Engineer: A glutamate on a loop of the target meets both chains of our antibody Fv. The target is a helix-turn-helix transcriptional regulator from Mammaliicoccus, and residues are numbered sequentially along each chain.

The target sequence is: MSVEIKQLCLKSLLVDKGYSVKRFSEKVPMDYVYLINIINGKASPSVTMAIKISKAIGVEVEELFTFTDKEETICNNN

The starting design is: VH: QVQLVQSGAEVKKPGSSVKVSCKASGGSFSSSTFSWVRQAPGQGLEYLGEVDLSKGTINYNKKFKGRVTITADKSTSTAYMELSSLRSEDTAVYYCARLEKRPRLTPTRSEYWGQGTMVTVSS VL: DVVMTQSPLSLPVTLGQPASISCRSSQSDPNEFALLRLNWFQQRPGQSPRRLIYKAMYQASGVPDRFSGSGSGTDFTLKISRVEAEDVGVYYCMQLLKNSGTFGQGTKLEIK

Predicted structure:
Amino acid sequence: MSVEIKQLCLKSLLVDKGYSVKRFSEKVPMDYVYLINIINGKASPSVTMAIKISKAIGVEVEELFTFTDKEETICNNN
Amino acid sequence: QVQLVQSGAEVKKPGSSVKVSCKASGGSFSSSTFSWVRQAPGQGLEYLGEVDLSKGTINYNKKFKGRVTITADKSTSTAYMELSSLRSEDTAVYYCARLEKRPRLTPTRSEYWGQGTMVTVSS
Amino acid sequence: DVVMTQSPLSLPVTLGQPASISCRSSQSDPNEFALLRLNWFQQRPGQSPRRLIYKAMYQASGVPDRFSGSGSGTDFTLKISRVEAEDVGVYYCMQLLKNSGTFGQGTKLEIK
Repeated sequence: MSVEIKQLCLKSLLVDKGYSVKRFSEKVPMDYVYLINIINGKASPSVTMAIKISKAIGVEVEELFTFTDKEETICNNN
Repeated sequence: QVQLVQSGAEVKKPGSSVKVSCKASGGSFSSSTFSWVRQAPGQGLEYLGEVDLSKGTINYNKKFKGRVTITADKSTSTAYMELSSLRSEDTAVYYCARLEKRPRLTPTRSEYWGQGTMVTVSS
Repeated sequence: DVVMTQSPLSLPVTLGQPASISCRSSQSDPNEFALLRLNWFQQRPGQSPRRLIYKAMYQASGVPDRFSGSGSGTDFTLKISRVEAEDVGVYYCMQLLKNSGTFGQGTKLEIK
């Protein structure tokens, strides 16, 4: 069981809302380096942290994170 | 706006069945999840099951061992819950609830509840 | 079957003060997705229930920000930052699992 970020979805939302990663880390709030590692797929957040990130950007957690092992998901822009 | 109106109170004998209706108005019926919950007098809430009409999936509480059947009729925008082999401990108010799917990327969901249907099971 | 245990069962509170309700699931640790299926409901006297919190932490539509949810593993908490008169009622946690769904016993919140 794993928690994996949909990297393109979060990066797109940060651009759309005018956040730098640093400013967004202060809004969640959370450690900046940890957020960078999550965004780049180098760290796997807890389910709690995935929800906090998703609430901070204003989306449901399933829009940003996959909670099944081995599945890859691309942000749906439709 | 969105309303859920349930069928009226019923008095039933043990061993019979009851079918409670939940007529929905407003919103999109076929993109909703309809849930059924009951509450015995003076007691807490108990989950019966739900139907997700957008996915066509049903979740039943296995506690009821197949006594609960949940259906929906899109032509009349009505959800149904049938409880068979009634017992006195099935005496309760039965509620339906409707959870609407929100547009994607929106964290808030709208939920609506029926007024409740009293079902009394007595000899 | 999963059992949801609430504490306290009765919660008298002074208006304007915070309130906190705990809920513990008997579900074992291997299901780390418990947060995604954890809900809080409110039932005011004489009314139908309503959902306050879903996925442990999201406020449902129309729910004031003074209601918040948190938790991890099997331990979950509902907090009301400032209790108002309209908050009187019974609060239930609920965990929805495949082929199962369990409410806690309820916590009756009342004004002292």

Analyst: Every structure here, and every verdict on whether binding rises, falls or holds, is computed rather than measured. That glutamate, target Glu60, forms salt bridges with heavy-chain Arg109 and light-chain Lys55, while light-chain CDR-L1 covers a nonpolar patch around target Val47 and Phe67.

Engineer: Do heavy-chain proline 107 to lysine and light-chain tyrosine 58 to methionine bring about stronger binding than the start?

Analyst: No, predicted binding weakens. Pro107 rests on target Gly58 and Val59. Tyr58 lies against target Ile51, Lys55 and Glu60 and hydrogen-bonds to the backbone of Val59 and Val61. Methionine cannot reproduce those bonds, but the variant has no reliable pose to confirm a cause. The start remains the running best.

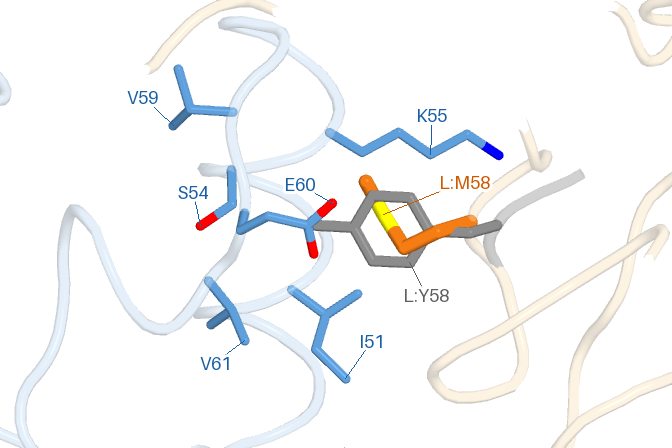
Light-chain tyrosine 58 to methionine near target Ile51, Val59 and Val61, with the old side chain gray, the new one orange and target residues blue. These views use one predicted model apiece and draw its polar contacts as dashes; a bond that most other predictions lack is treated as absent in the text.

Engineer: Would you expect light-chain arginine 37 to glycine and alanine 56 to leucine to loosen the hold?

Analyst: No, the modelled hold tightens, and both substitutions carry forward. Position 37 makes no lasting contact either way, whereas Leu56 reaches target Ile51, which alanine does not. Light-chain Glu32 also meets target Ser46, while light-chain Leu35 and Gly71 let go of target Thr48. Covering the nonpolar Ile51 plausibly helps, though this step cannot separate the two substitutions.

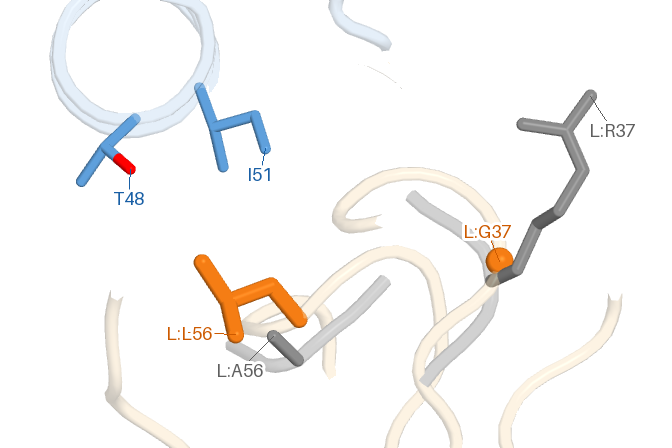
Light-chain alanine 56 to leucine and arginine 37 to glycine, with target Thr48 and Ile51.

Engineer: Is the variant with heavy-chain arginine 102 to tyrosine and light-chain phenylalanine 33 to leucine a stronger or weaker binder than the running best?

Analyst: Stronger, by prediction, so it becomes the running best. Arg102 by now has a salt bridge to target Glu60, and Tyr102 makes no stable contact. Leu33 keeps target Met1 and Phe67 but gives up Val47 and Asp69, and light-chain Met57 loses its backbone hydrogen bond to target Lys55. These losses do not explain the improvement.

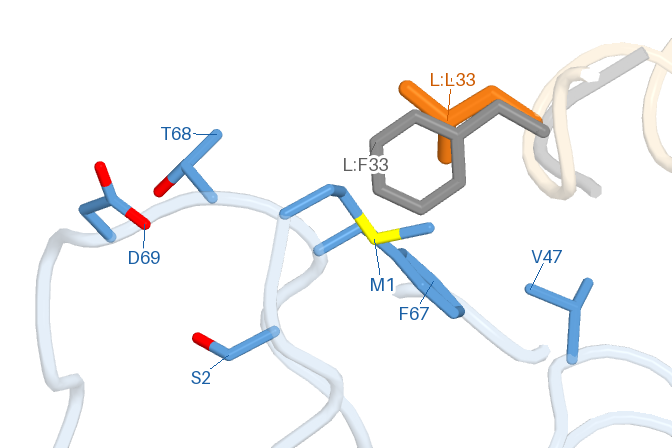
Light-chain phenylalanine 33 to leucine, with target Met1, Val47, Phe67 and Asp69.

Engineer: Does the variant with heavy-chain arginine 104 to lysine and light-chain leucine 35 to glycine outperform the running best?

Analyst: No, it is predicted to underperform. Lys104 settles against target Glu63, which the arginine only grazes at this stage. However, Gly35 gives up leucine's contact with target Val47 and merely brushes Ile51. Light-chain Leu56 gains target Thr48, but light-chain Leu33 loses target Phe67. Thinner cover over the nonpolar patch may outweigh the gains.

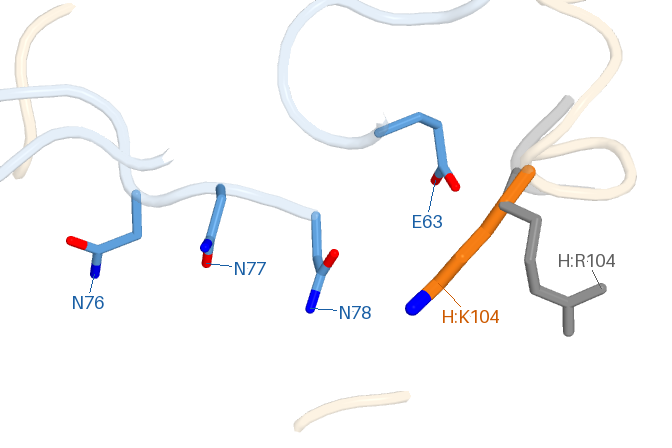
Heavy-chain arginine 104 to lysine, with target Glu63 and Asn76 through Asn78.

Engineer: Do heavy-chain arginine 109 to asparagine and light-chain tyrosine 58 to aspartate strengthen binding?

Analyst: No, computed binding weakens sharply, and no dependable pose emerges. Asparagine cannot keep Arg109's salt bridge to target Glu60, and aspartate replaces the tyrosine's ring and hydroxyl with a negative charge near that same glutamate. Either could be costly on this acidic surface.

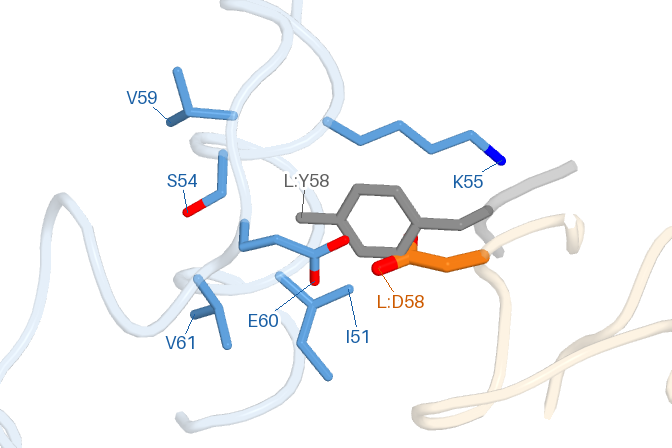
Light-chain tyrosine 58 to aspartate, with target Ile51, Lys55 and Glu60.

Engineer: Would you expect heavy-chain arginine 109 to lysine and light-chain tyrosine 58 to histidine to loosen the hold?

Analyst: Yes, it loosens in the prediction. Lys109 touches target Glu60 without the salt bridge. His58 sits against target Ser54 and Lys55 and bonds to the backbone of Ile51 instead of Val59 and Val61. Light-chain Lys55 gains target Val61, while light-chain Leu35 leaves target Val47. Keeping a charge and a ring seems insufficient when their reach changes.

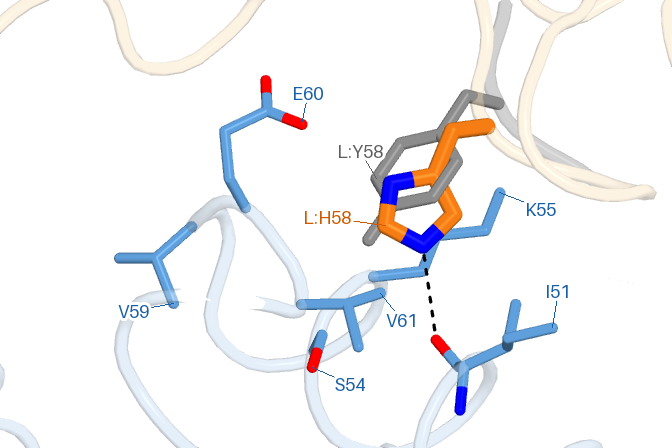
Light-chain tyrosine 58 to histidine, with target Ile51, Ser54 and Lys55.

Engineer: With light-chain glutamate 32 to aspartate and leucine 33 to phenylalanine, is the binder stronger or weaker?

Analyst: Weaker, as modelled. The shorter Asp32 keeps target Val47 but loses Met1, and Phe33 trades Met1 for Val47 while keeping Phe67. Heavy-chain Arg104 gains a salt bridge to target Glu63. Neither substituted residue now touches target Met1, which may account for the decline.

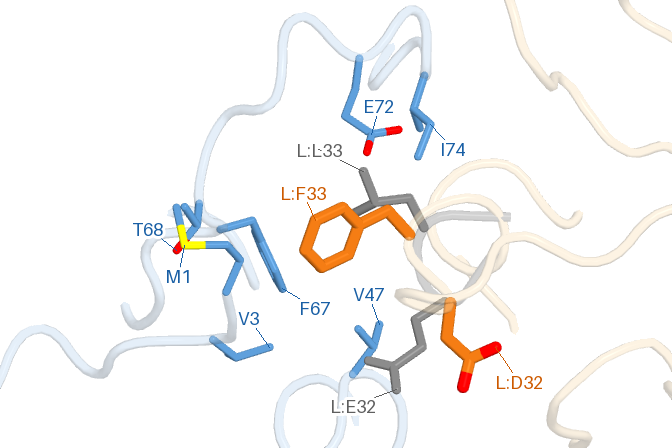
Light-chain leucine 33 to phenylalanine and glutamate 32 to aspartate, with target Met1, Val47 and Phe67.

Engineer: Does the variant with heavy-chain leucine 105 to glycine and threonine 108 to asparagine outperform the running best?

Analyst: No, they are predicted to perform alike, so the running best stays. Leu105 leans on target Val59, whereas Gly105 only skims Gly58 and Glu63. Position 108 grazes target Glu60 with either residue. This suggests the leucine side chain contributes little here.

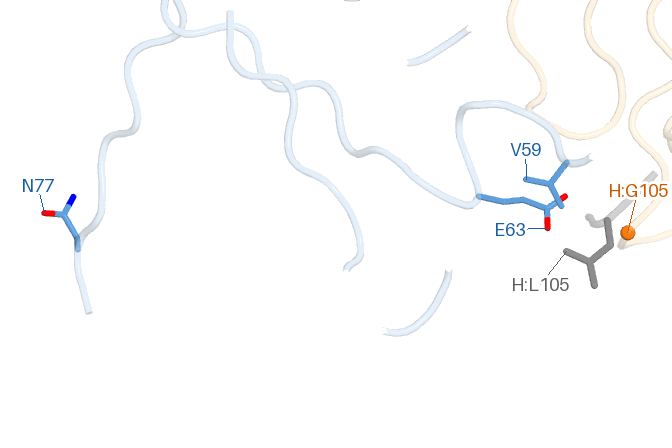
Heavy-chain leucine 105 to glycine, with target Val59 and Glu63.

Engineer: Do heavy-chain arginine 104 to serine and light-chain tyrosine 58 to alanine bring about stronger binding?

Analyst: No, predicted binding falls steeply, and the variant cannot be placed with confidence. Arg104 has only a glancing contact with target Glu63 to lose. Alanine removes both the ring that lies on target Ile51 and the hydroxyl that reaches the target backbone, making it the likelier cause.

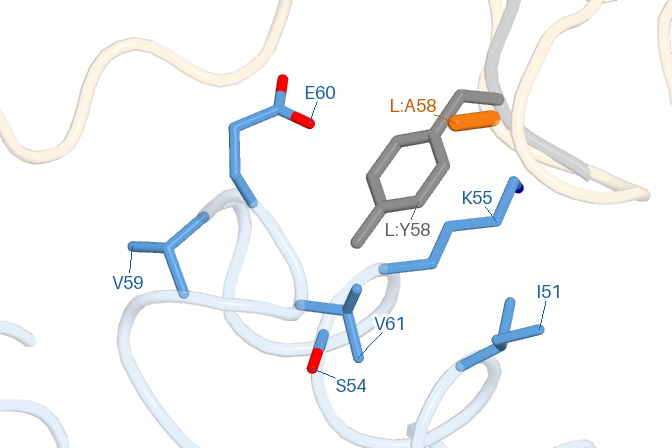
Light-chain tyrosine 58 to alanine, with target Ile51, Val59 and Val61.

Engineer: Would you expect light-chain lysine 55 to valine and leucine 56 to glutamate to loosen the hold?

Analyst: Yes, the computed hold loosens greatly. Valine cannot make the lysine's salt bridges to target Glu60 and Glu62, and glutamate puts a charge where leucine covers target Ile51. Both look like chemical mismatches, although without a trustworthy pose that remains an inference.

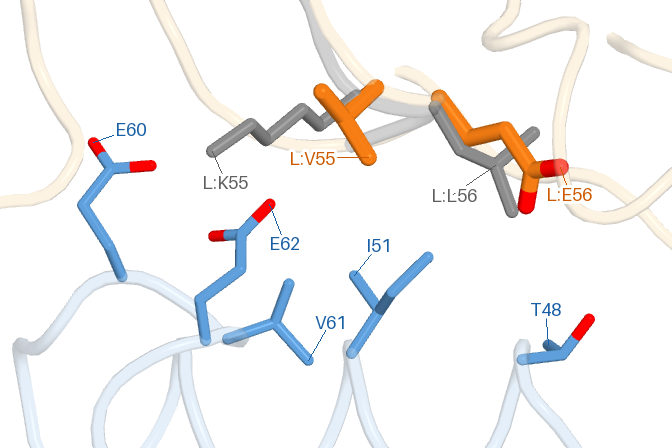
Light-chain lysine 55 to valine and leucine 56 to glutamate, laid onto the earlier design's pose, with target Ile51, Glu60 and Glu62.

Engineer: Is the variant with heavy-chain proline 107 to serine and threonine 108 to aspartate stronger or weaker?

Analyst: Stronger in the prediction, and both substitutions are kept. Pro107 lies along target Gly58 through Glu60 and Thr108 brushes Glu60, yet neither replacement holds a contact. Instead, heavy-chain Arg104 and Thr106 gain backbone-to-backbone hydrogen bonds with target Glu60 and Gly58 respectively, while light-chain Tyr58 slips off Glu60. Removing proline may free CDR-H3 to align with the target loop, though Asp108 could contribute too.

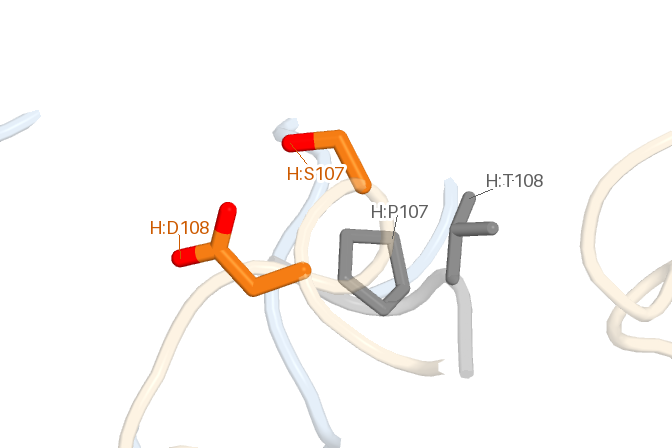
Heavy-chain proline 107 to serine and threonine 108 to aspartate, with the old binder laid onto the new pose and no target residue near enough to draw.

Engineer: Does the variant with heavy-chain threonine 106 to glutamine and light-chain glutamate 32 to leucine outperform the running best?

Analyst: No, it underperforms in the model. Gln106 keeps the backbone pairing with target Gly58 but loses threonine's additional hydrogen bond there and its fit along Gly58 through Glu60. Leu32 touches target Met1 and Val47 but lacks glutamate's bond to the Val47 backbone. Light-chain Tyr58 regains target Glu60, and light-chain Leu33 loses target Phe67. The lost hydrogen bonds are a plausible cause.

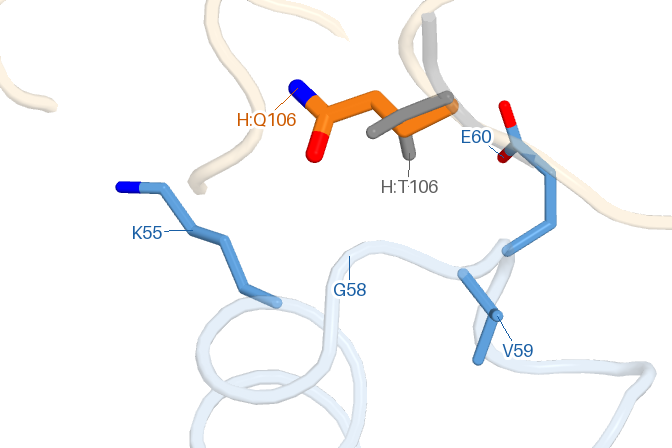
Heavy-chain threonine 106 to glutamine, with target Gly58, Val59 and Glu60.

Engineer: Do heavy-chain tyrosine 102 to proline and light-chain alanine 60 to leucine bring about stronger binding?

Analyst: Yes, stronger binding is predicted, and this becomes the running best. Pro102 meets target Glu60 where tyrosine has no settled contact, while light-chain position 60 has none before or after. Backbone pairing shifts too: heavy-chain Thr106 switches from target Gly58 to Glu60, replacing heavy-chain Arg104. Heavy-chain Leu105 takes over Arg104's contact with target Glu63 and adds a backbone hydrogen bond. Proline may stabilize this loop shape, but its effect is not isolated.

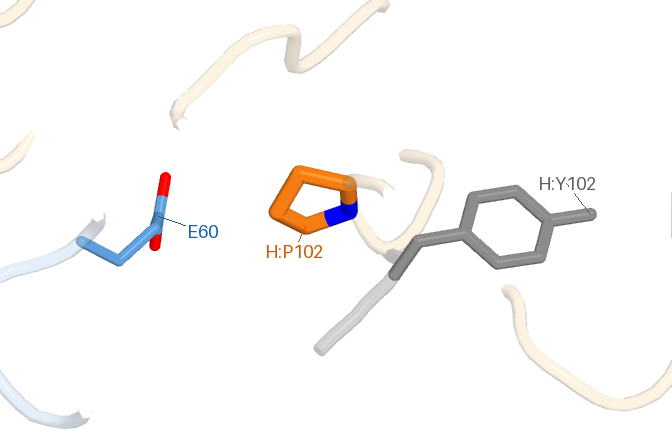
Heavy-chain tyrosine 102 to proline, with target Glu60.

Engineer: Would you expect light-chain leucine 33 to aspartate and tyrosine 58 to phenylalanine to loosen the hold?

Analyst: Yes, it is expected to loosen. Asp33 keeps target Met1 but loses Phe67. Phe58 still lies on target Ile51 and Lys55, yet without a hydroxyl it cannot bond to the backbone of Val59 and Val61. That hints that the hydroxyl matters, though a charge beside the nonpolar patch could also hurt.

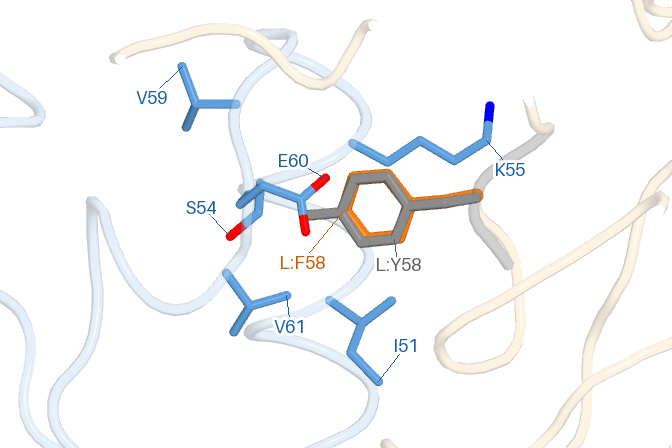
Light-chain tyrosine 58 to phenylalanine, with target Ile51, Lys55, Val59 and Val61.

Engineer: With light-chain asparagine 31 to serine and tyrosine 58 to asparagine, is the binder stronger or weaker?

Analyst: Weaker, by prediction. Ser31 drops the hydrogen bond from Asn31 to target Asp69. Asn58 scarcely reaches target Ile51 and makes none of tyrosine's backbone bonds. Both replacements are polar, but they appear too short to reach the old partners.

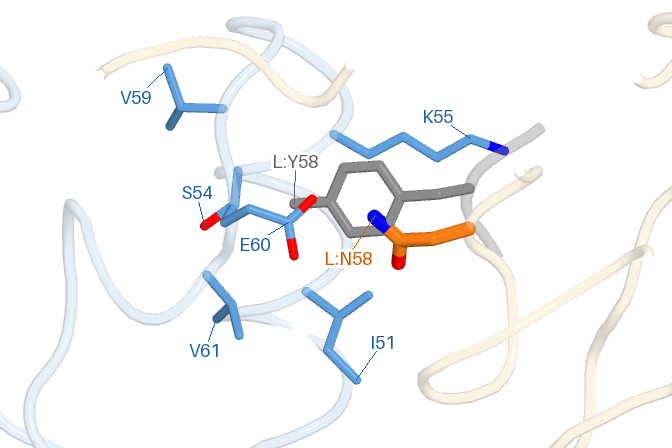
Light-chain tyrosine 58 to asparagine, with target Ile51, Val59 and Val61.

Engineer: Does the variant with light-chain methionine 57 to aspartate and tyrosine 58 to methionine outperform the running best?

Analyst: No, it is computed to underperform by a wide margin. Asp57 gains a salt bridge and a backbone hydrogen bond to target Lys55 but abandons Ile51 and Lys52. Of tyrosine's partners, Met58 keeps only target Lys55. Light-chain Leu33 also picks up target Asp69. The new contacts apparently cannot repay uncovering the helix and losing tyrosine's bonds.

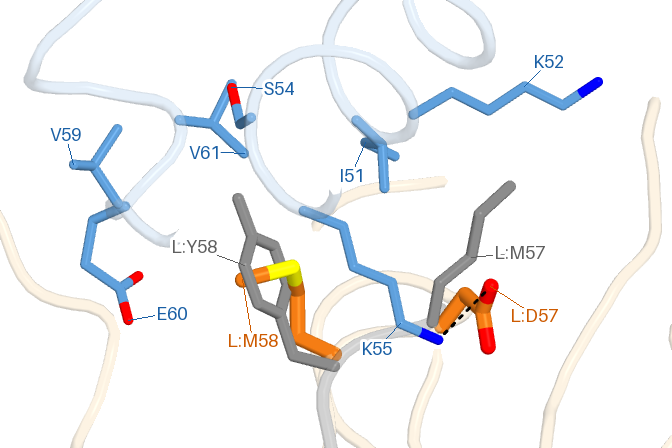
Light-chain tyrosine 58 to methionine and methionine 57 to aspartate, with target Ile51, Lys52 and Lys55.

Engineer: Do heavy-chain serine 107 to aspartate and light-chain leucine 35 to phenylalanine strengthen binding?

Analyst: No, modelled binding weakens. Ser107 now pairs with the backbone of target Gly58 and touches Val59, and Asp107 does neither. Heavy-chain Pro102 loses target Glu60, and heavy-chain Leu105 and Thr106 lose their backbone bonds. Phe35 only grazes target Val47 and Thr48, where leucine sits against Val47. Heavy-chain Arg109 and light-chain Asn31 and Leu33 gain contacts, but a disturbed CDR-H3 and a poorly fitting ring may cost more.

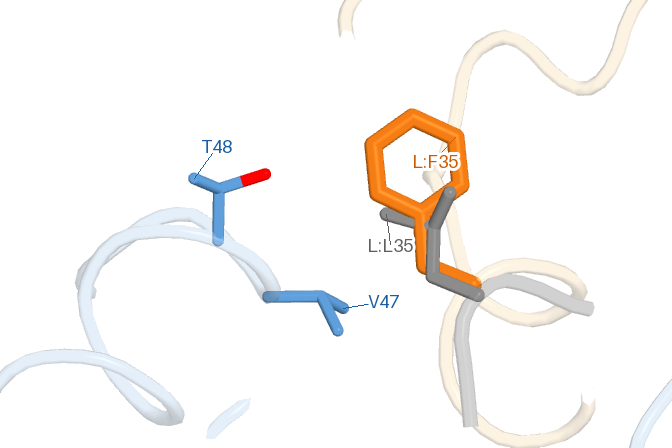
Light-chain leucine 35 to phenylalanine, with target Val47 and Thr48.

Engineer: Which design comes out best overall?

Analyst: The one with heavy-chain Pro102, Ser107 and Asp108 and light-chain Leu33, Gly37, Leu56 and Leu60. It is predicted to bind far better than the start, with a confidently modelled interface.

Its sequence is: VH: QVQLVQSGAEVKKPGSSVKVSCKASGGSFSSSTFSWVRQAPGQGLEYLGEVDLSKGTINYNKKFKGRVTITADKSTSTAYMELSSLRSEDTAVYYCARLEKPPRLTSDRSEYWGQGTMVTVSS VL: DVVMTQSPLSLPVTLGQPASISCRSSQSDPNELALLGLNWFQQRPGQSPRRLIYKLMYQLSGVPDRFSGSGSGTDFTLKISRVEAEDVGVYYCMQLLKNSGTFGQGTKLEIK

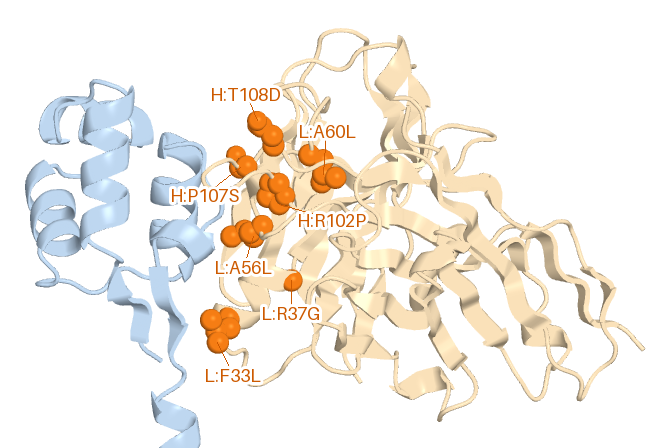
The whole final complex, with the target pale blue, the binder pale orange and side chains that differ from the start as orange spheres.

Engineer: What does this target want from a binder?

Analyst: Substitutions come in pairs here, so single-position lessons are inferences. The predictions favor tyrosine at light-chain 58, its ring against the target helix and its hydroxyl at the backbone of Val59 and Val61; every variant replacing it fares worse. They favor positive charges at light-chain Lys55 and heavy-chain Arg109 facing target Glu60, with the lysine also reaching Glu62.

They also favor nonpolar light-chain Leu56 and Met57 over target Ile51, and light-chain leucines 33, 35 and 36 over target Met1, Val47 and Phe67, edged by hydrogen bonds from light-chain Asn31 and Glu32. In CDR-H3, backbone pairing with the target loop seems to matter, as seen with heavy-chain Pro102, Thr106 and Ser107. The predictions argue against shrinking the residues that form the Glu60 salt bridges, and against putting acidic side chains on the nonpolar contacts, even when that buys a new salt bridge.